# A Minibinder at the Tryptophan Site of a HicB Antitoxin

A tryptophan on a helix marked this site on the type II toxin-antitoxin system HicB family antitoxin from Fusobacterium necrophorum. Around it lay other aromatic and charged side chains, and beyond them a stretch of strands. All structures and binding changes described here were computed, not observed.

Target sequence: MKIIKQIVVFEKENNGYYVFLPEYPDIFTGGGPSKEDARYMIKDRLCCEVFWNQKFPLVTNKTIDDYKNNISKDCFIEEICFYYDIFVKKHWK

The starting design, an 89-residue helical minibinder: SEMEKAKAKLFKLLNKLRKQFEKEANETLAAVPKEEMTEEGEKVGEKYKKKLKKAIEERMPPEIAEEIGRLAAHHVQVLLDALIYVAKR

Co-folded model of the target and the binder:
Amino acid sequence: MKIIKQIVVFEKENNGYYVFLPEYPDIFTGGGPSKEDARYMIKDRLCCEVFWNQKFPLVTNKTIDDYKNNISKDCFIEEICFYYDIFVKKHWK
Amino acid sequence: SEMEKAKAKLFKLLNKLRKQFEKEANETLAAVPKEEMTEEGEKVGEKYKKKLKKAIEERMPPEIAEEIGRLAAHHVQVLLDALIYVAKR
């Protein structure tokens, strides 16, 4: 069972969030209006990357502290940790 | 093994098709008004879901092709939604 652990930035916008991985900024999505929906969307996007990119590192060696001095106003940083196989089985029907 | 080698070749092709999809989707979204982006983006998405399905079916046994095809179609939709969101920002 594959665990995904990544640092994720949520940039608040008028009606949602722009969400991206600061270590891999080409991995992004939009989500909202709730933060919970934005978390779901970036988890889904991460599962897509794991599916397509066999060499994508599942568990980052970075921490929130590595990025907190580089974020702008209205941004939140989280460590997102979840099981790939459980997410895909539940949501990729 | 032969199956693992065939899968590796397939996923290289799928990644190429993904990059082509992203390029065409971005070009399409840049060329249309915001109110048309969802409809026009979905047309590109459907085009590439079909391309991916065909490529997979030509290279994999039916049970494996069906599974990979469903997941690839989901992936296209997830990418499309993200691209539309950014384009509407």
């Amino acid at each position: 069972m594959k665990i995904i652990k990544q640092i994720v930035v949520f940039e608040k916008e008028n009606n949602g969030y722009y969400v991206f991985l600061p270590e891999y900024p080409d991995i992004f999505t939009g989500g909202g209006p709730s933060k919970e929906d934005a978390r779901y969307m970036i988890k889904d996007r991460l599962c897509c990357e794991v599916f397509w990119n066999q060499k994508f590192p599942l568990v980052t060696n970075k921490t929130i502290d590595d990025y907190k001095n580089n974020i702008s106003k209205d941004c939140f940083i989280e460590e997102i940790c979840f099981y790939y196989d459980i997410f895909v089985k539940k949501h990729w029907k | 093994s032969e199956m693992e080698k065939a899968k590796a070749k397939l996923f290289k092709l799928l990644n190429k098709l993904r990059k082509q999809f992203e390029k065409e989707a971005n070009e399409t979204l840049a060329a249309v008004p915001k109110e048309e982006m969802t409809e026009e983006g979905e047309k590109v998405g459907e085009k590439y879901k079909k391309k991916l399905k065909k490529a997979i079916e030509e290279r994999m046994p039916p049970e494996i092709a069906e599974e990979i095809g469903r997941l690839a179609a989901h992936h296209v939709q997830v990418l499309l939604d993200a691209l539309i969101y950014v384009a509407k920002r």

Each mutant carried one or two swaps in the binder and was compared with the current lead, initially the starting design.

## The third helix and its flanks

The first mutant was L71M+V86A. On the binder's third helix, Leu71 had rested against target Phe51 and Trp92, and Val86 against target Tyr18 and Phe28. With these swaps, the binder was expected to bind more tightly, and it became the current lead. Met71 kept both aromatic partners, while Ala86 kept only Phe28. Flexible methionine may have fitted better between the rings, but neither swap was tested alone.

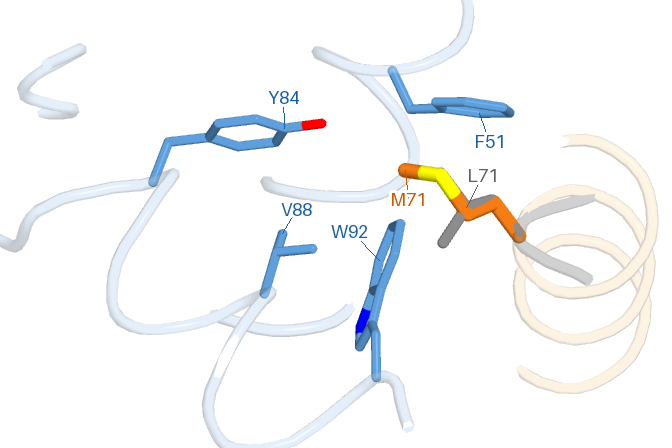
L71M, with the old side chain gray, the new one orange, and target Phe51, Tyr84, Val88 and Trp92 blue. Dashes in these pictures mark polar contacts in a single prediction; some don't hold up in repeat predictions, and the text doesn't count them.

A72L enlarged a neighboring alanine that touched target Trp52. The swap had essentially no effect on predicted binding. Leucine also reached target Phe51, but the extra contact earned it no place in the lead.

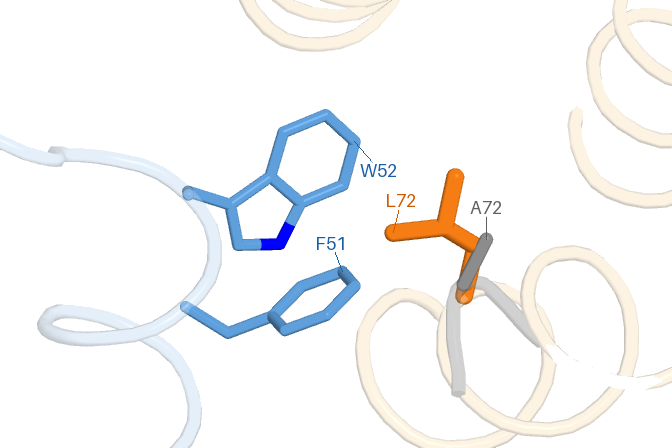
A72L beside target Phe51 and Trp52.

R89K altered the binder's last residue, which formed salt bridges with target Glu11 and Glu13 and lay against target Tyr18. The binder bearing it was predicted to stick worse than the current lead. Lysine kept Glu13 and Tyr18 but lost Glu11, probably because its compact amine could not span the carboxylates as arginine's broad guanidinium group did.

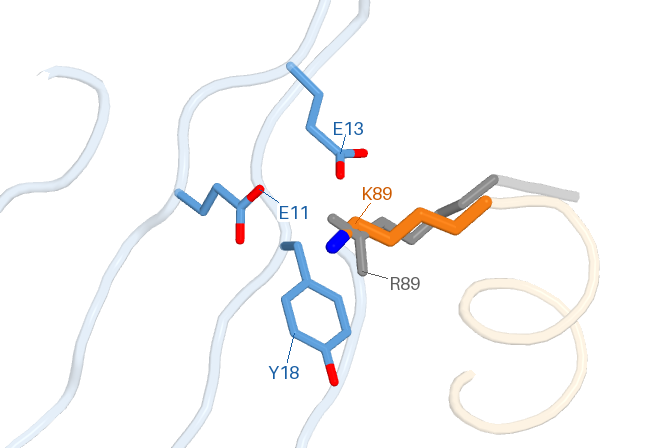
R89K with target Glu11, Glu13 and Tyr18.

E36D shortened a second-helix glutamate that had no lasting contact with the target. What it produced in the model was unaltered binding. Aspartate likewise stayed clear of the interface.

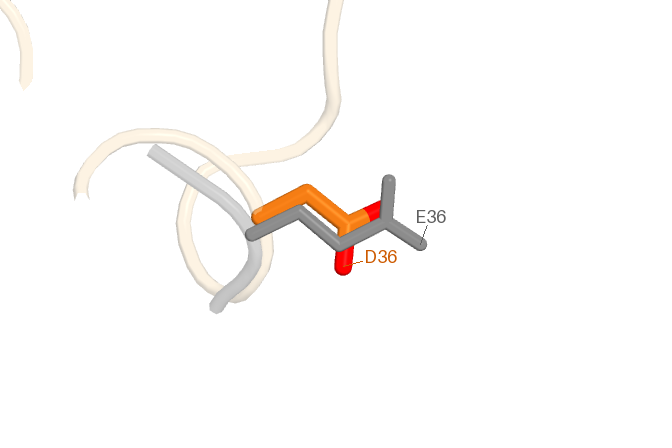
E36D, with no target residue near enough to draw.

## Around the target's Phe51 and Trp52

H75A replaced a third-helix histidine that lay against target Cys48 and Trp52, hydrogen-bonding to the Cys48 backbone and to Trp52. When it was introduced, predicted binding improved greatly, and this mutant became the current lead. Alanine gave up the hydrogen bonds but touched Cys48, Phe51 and Trp52. The target tryptophan also gained binder Val76 as a neighbor while losing Leu14 and Ala72. The histidine had probably been too bulky or too polar here, and a methyl group let the helix settle against the rings.

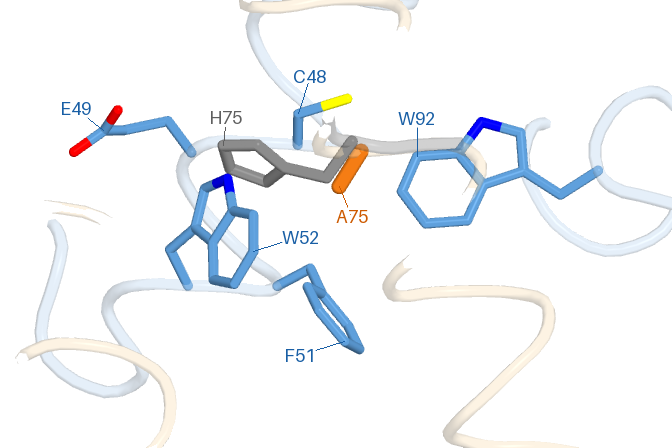
H75A among target Cys48, Glu49, Phe51, Trp52 and Trp92.

F11Y added a hydroxyl to a first-helix phenylalanine that met target Phe51. With F11Y, the binder was expected to bind about as tightly. Tyrosine preserved the ring contact and extended to target Gln54, to no evident advantage.

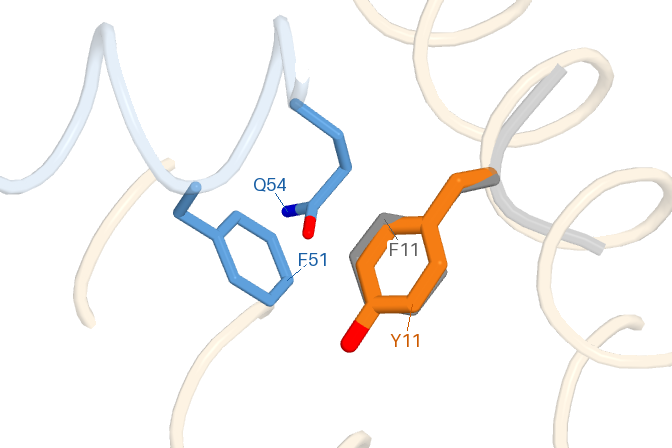
F11Y near target Phe51 and Gln54.

M71Y+A86L enlarged the methionine touching target Phe51 and Trp92 and the alanine touching target Phe28. The pair made no real difference to computed binding. Tyr71 added target Val88, and Leu86 recovered target Tyr18. Both positions apparently had spare room that was not worth filling.

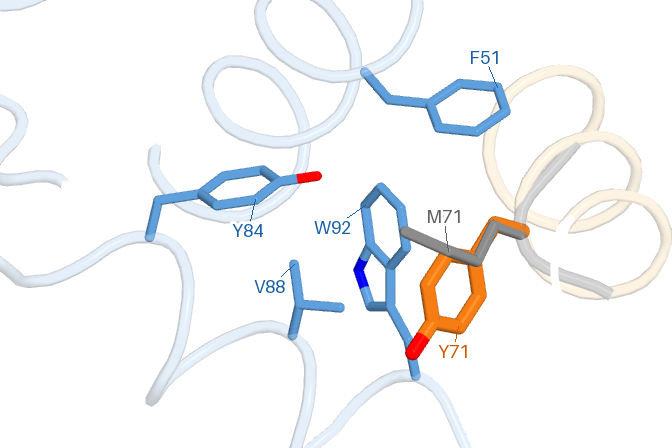
M71Y with target Phe51, Tyr84, Val88 and Trp92.

## Charged partners and the aromatic cluster

L79Q+R89W changed a third-helix leucine that grazed target Arg45, along with the arginine bridging target Glu11 and Glu13. The binder bearing both was predicted to stick about as well as the current lead, which was retained. Trp89 lost the salt bridges and only brushed Glu13. However, Gln79 met target Arg45 and Cys48 and hydrogen-bonded to Trp52, while binder Arg70 gained a hydrogen bond to the target's Trp92 backbone. These gains may have offset the loss.

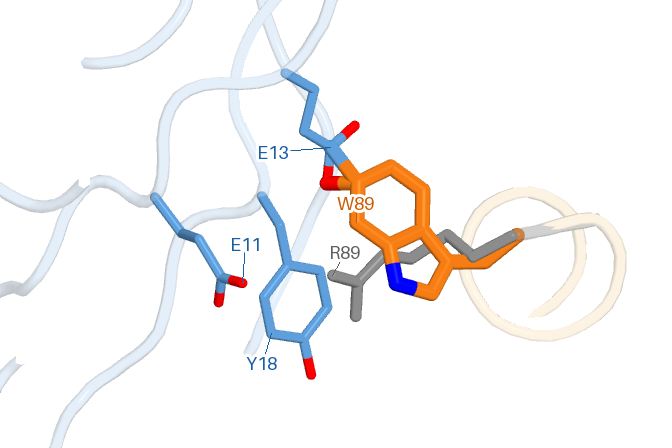
R89W with target Glu11, Glu13 and Tyr18.

R18Y+R89W removed the same terminal arginine together with first-helix Arg18, which paired with target Glu49, touched Trp52 and sat near the like-charged Arg45. What the combination produced was weaker predicted binding. Tyr18 of the binder kept only Trp52, and Trp89 again merely skimmed Glu13. Losing salt bridges at both ends of the site, without a compensating glutamine, plausibly outweighed any relief from repulsion.

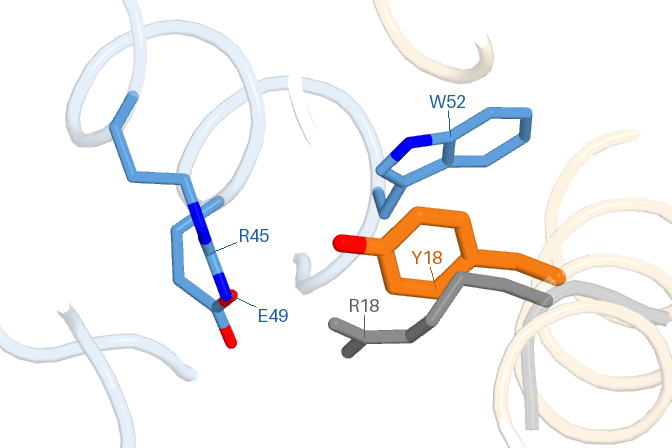
R18Y near target Arg45, Glu49 and Trp52.

M71K placed a charge where methionine lay against target Phe51 and Trp92. When it was introduced, modelled binding was left essentially unchanged. Lysine kept both partners, presumably because its hydrocarbon stem could stand in for methionine.

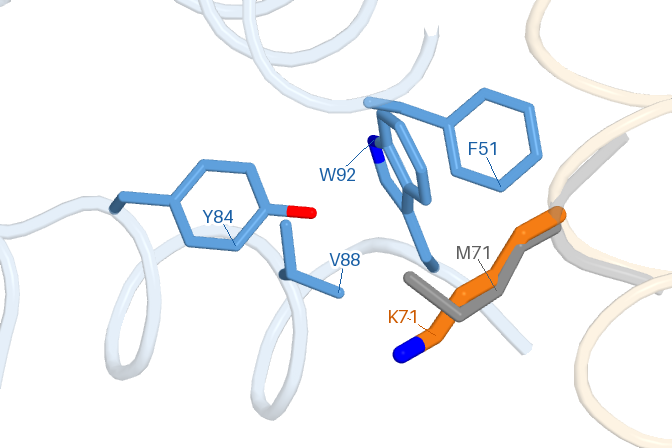
M71K among target Phe51, Tyr84, Val88 and Trp92.

M71I+V76W changed that methionine again, plus the third-helix valine touching target Trp52. With these swaps, the binder was expected to bind far less tightly. Both new residues kept their predecessors' partners, but binder His74 lost its packing against target Asp44, and Ala75 parted from target Phe51. The bulky indole may have wedged the helix away, although branched isoleucine could also have contributed.

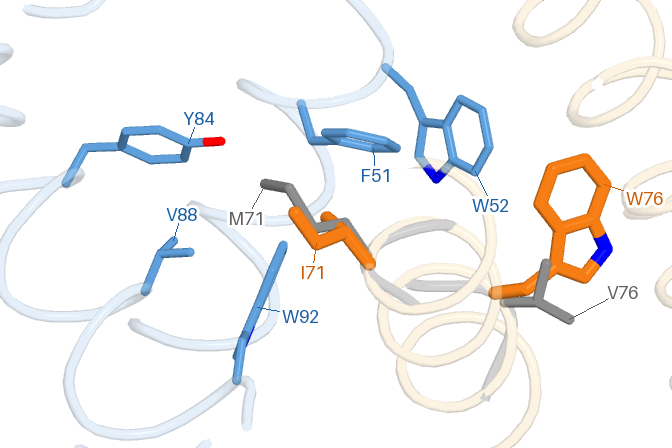
M71I+V76W with target Phe51, Trp52, Tyr84, Val88 and Trp92.

T38V removed a hydroxyl from a second-helix residue with no stable target partner. It had no appreciable effect on predicted binding, and valine found no partner either.

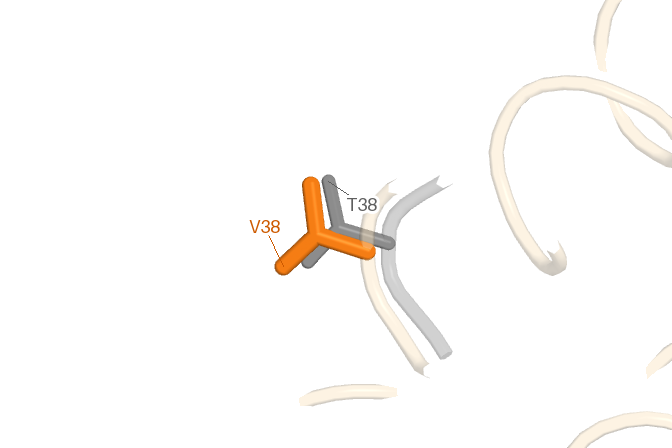
T38V, with no target residue close enough to show.

F11Y+V76L changed the binder residues touching target Phe51 and Trp52, respectively. This mutant was predicted to stick as well as the current lead. Tyr11 again reached target Gln54, and Leu76 stayed against Trp52. Since F11Y alone had been neutral, position 76 seemed to tolerate modest growth.

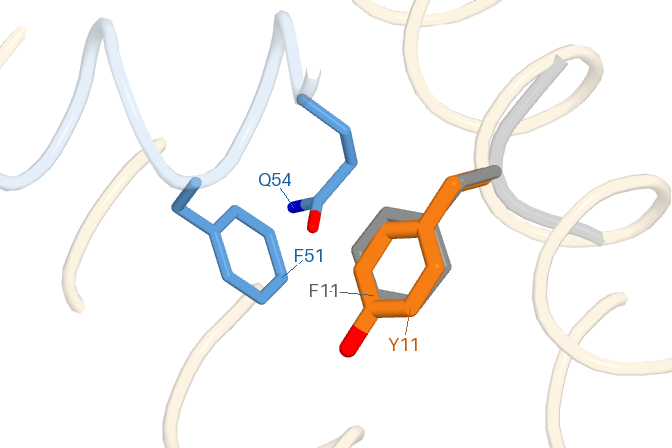
F11Y alongside target Phe51 and Gln54.

## Facing the target's strands

L83K replaced a third-helix leucine in glancing contact with target Phe28. What it produced was essentially unaltered computed binding. Lysine touched the ring just as lightly, suggesting an exposed position at the rim.

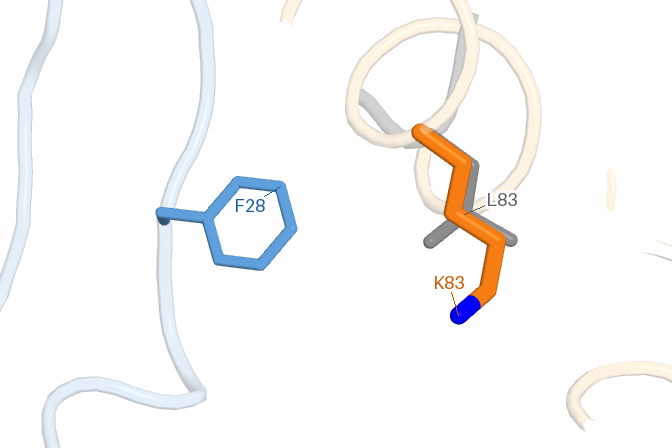
L83K beside target Phe28.

Y85V shrank a third-helix tyrosine that hydrogen-bonded to target Glu13 and lay against Glu13, Tyr18 and Gly30. When it was introduced, predicted binding hardly changed. Valine kept Tyr18 and Gly30, so the lost hydrogen bond was probably worth little, perhaps because water could replace it.

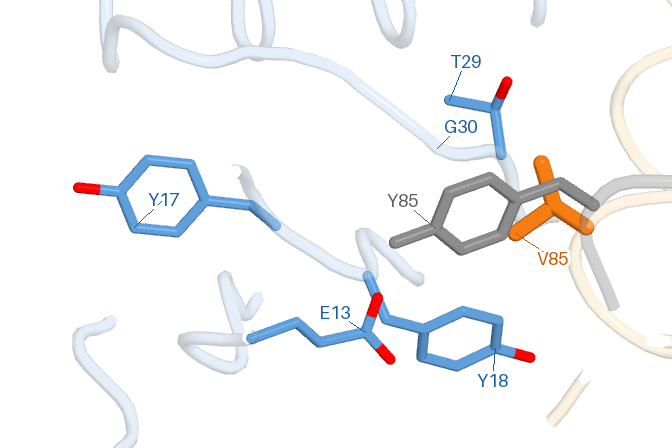
Y85V with target Glu13, Tyr17, Tyr18, Thr29 and Gly30.

F11Y+A86R changed the phenylalanine against target Phe51 and the alanine against target Phe28. With this pair, the binder was expected to bind about as tightly. Tyr11 added target Gln54 once more, and Arg86 lay along target Tyr18 and Phe28 without forming a salt bridge. Position 86 again appeared permissive.

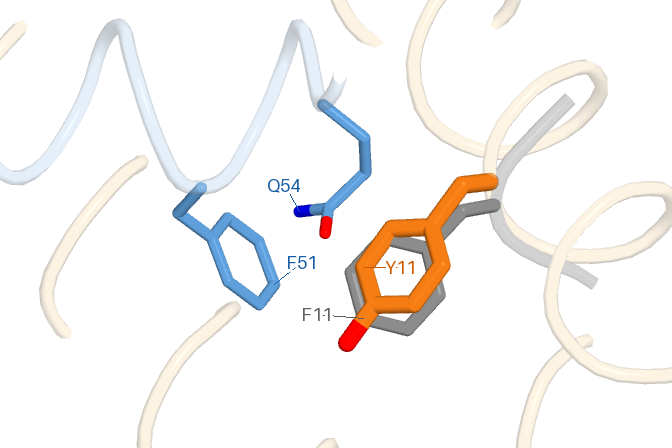
F11Y next to target Phe51 and Gln54.

A82T enlarged a third-helix alanine resting on target Phe28 and Thr29. It had no clear effect on modelled binding. Threonine kept only Phe28, while binder Tyr85 picked up Thr29, suggesting that a local rearrangement absorbed the added bulk.

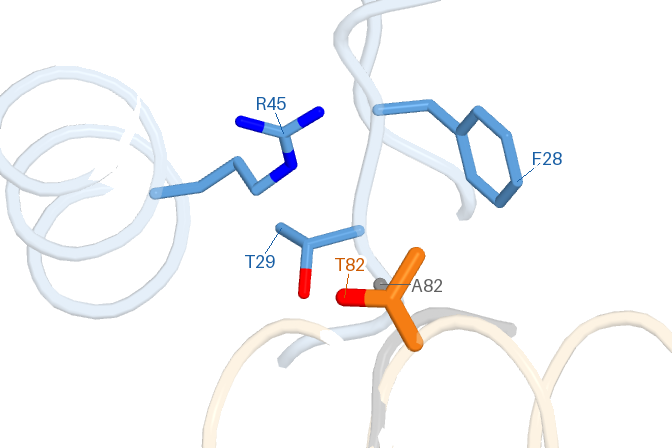
A82T near target Phe28, Thr29 and Arg45.

L14R+R89I changed a first-helix leucine that brushed target Trp52 and the arginine paired with target Glu11 and Glu13. The binder bearing them was predicted to stick far worse than the current lead. Arg14 lay against target Phe51 and Trp52 and hydrogen-bonded to the Phe51 backbone, but binder Phe11 lost its contact with that residue. Ile89 formed no salt bridges and only skimmed target Glu13 and Tyr18. Displaced aromatic packing and lost charge pairing may both have mattered.

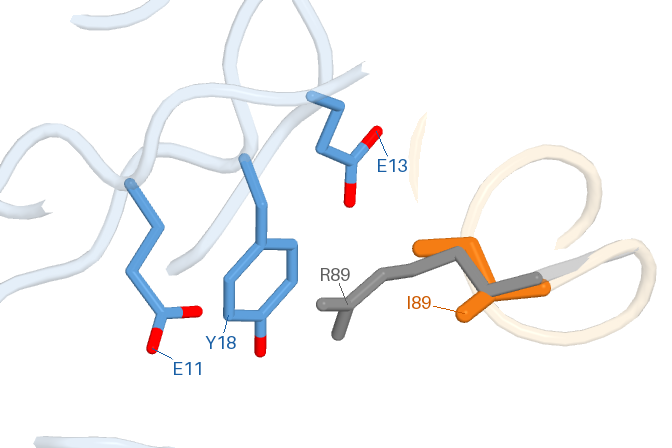
R89I with target Glu11, Glu13 and Tyr18.

## What the site favored

The best design overall carried L71M+H75A+V86A and was predicted to bind far better than the start, with a confidently modelled interface.

Final sequence: SEMEKAKAKLFKLLNKLRKQFEKEANETLAAVPKEEMTEEGEKVGEKYKKKLKKAIEERMPPEIAEEIGRMAAHAVQVLLDALIYAAKR

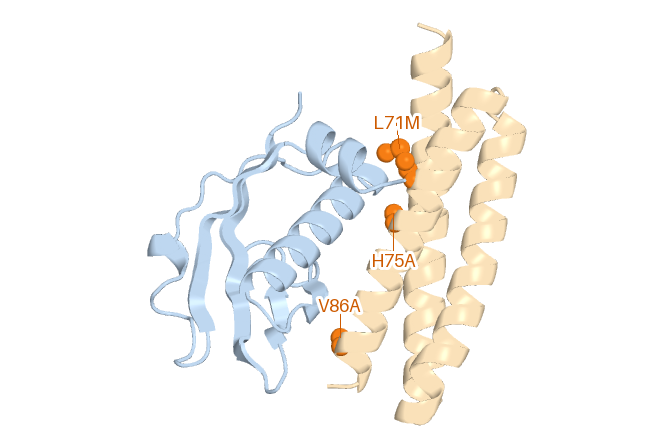
The final complex, with the target pale blue, the binder pale orange and the side chains differing from the start as orange spheres.

The predictions favored a third helix seated closely against target Cys48, Phe51 and Trp52, above all through a small, nonpolar alanine at binder position 75. Valine or leucine suited position 76, and position 71 accepted methionine, tyrosine or lysine against target Phe51 and Trp92. An aromatic ring at binder position 11 completed this cluster. Binder His74 and Val78 also contacted the target's helix, though neither was varied.

Toward the strands, the predictions favored arginine at binder position 89, reaching both target Glu11 and Glu13. Binder Arg18, opposite target Glu49, seemed worth keeping, although it was never swapped alone. Binder positions 82, 83, 85 and 86 tolerated the substitutions tried, and added bulk brought no reward.

The predictions argued against histidine at 75, lysine at 89, and removing both salt-bridging arginines. Tryptophan at 76 with isoleucine at 71, and arginine at 14 with isoleucine at 89, were the combinations most worth avoiding.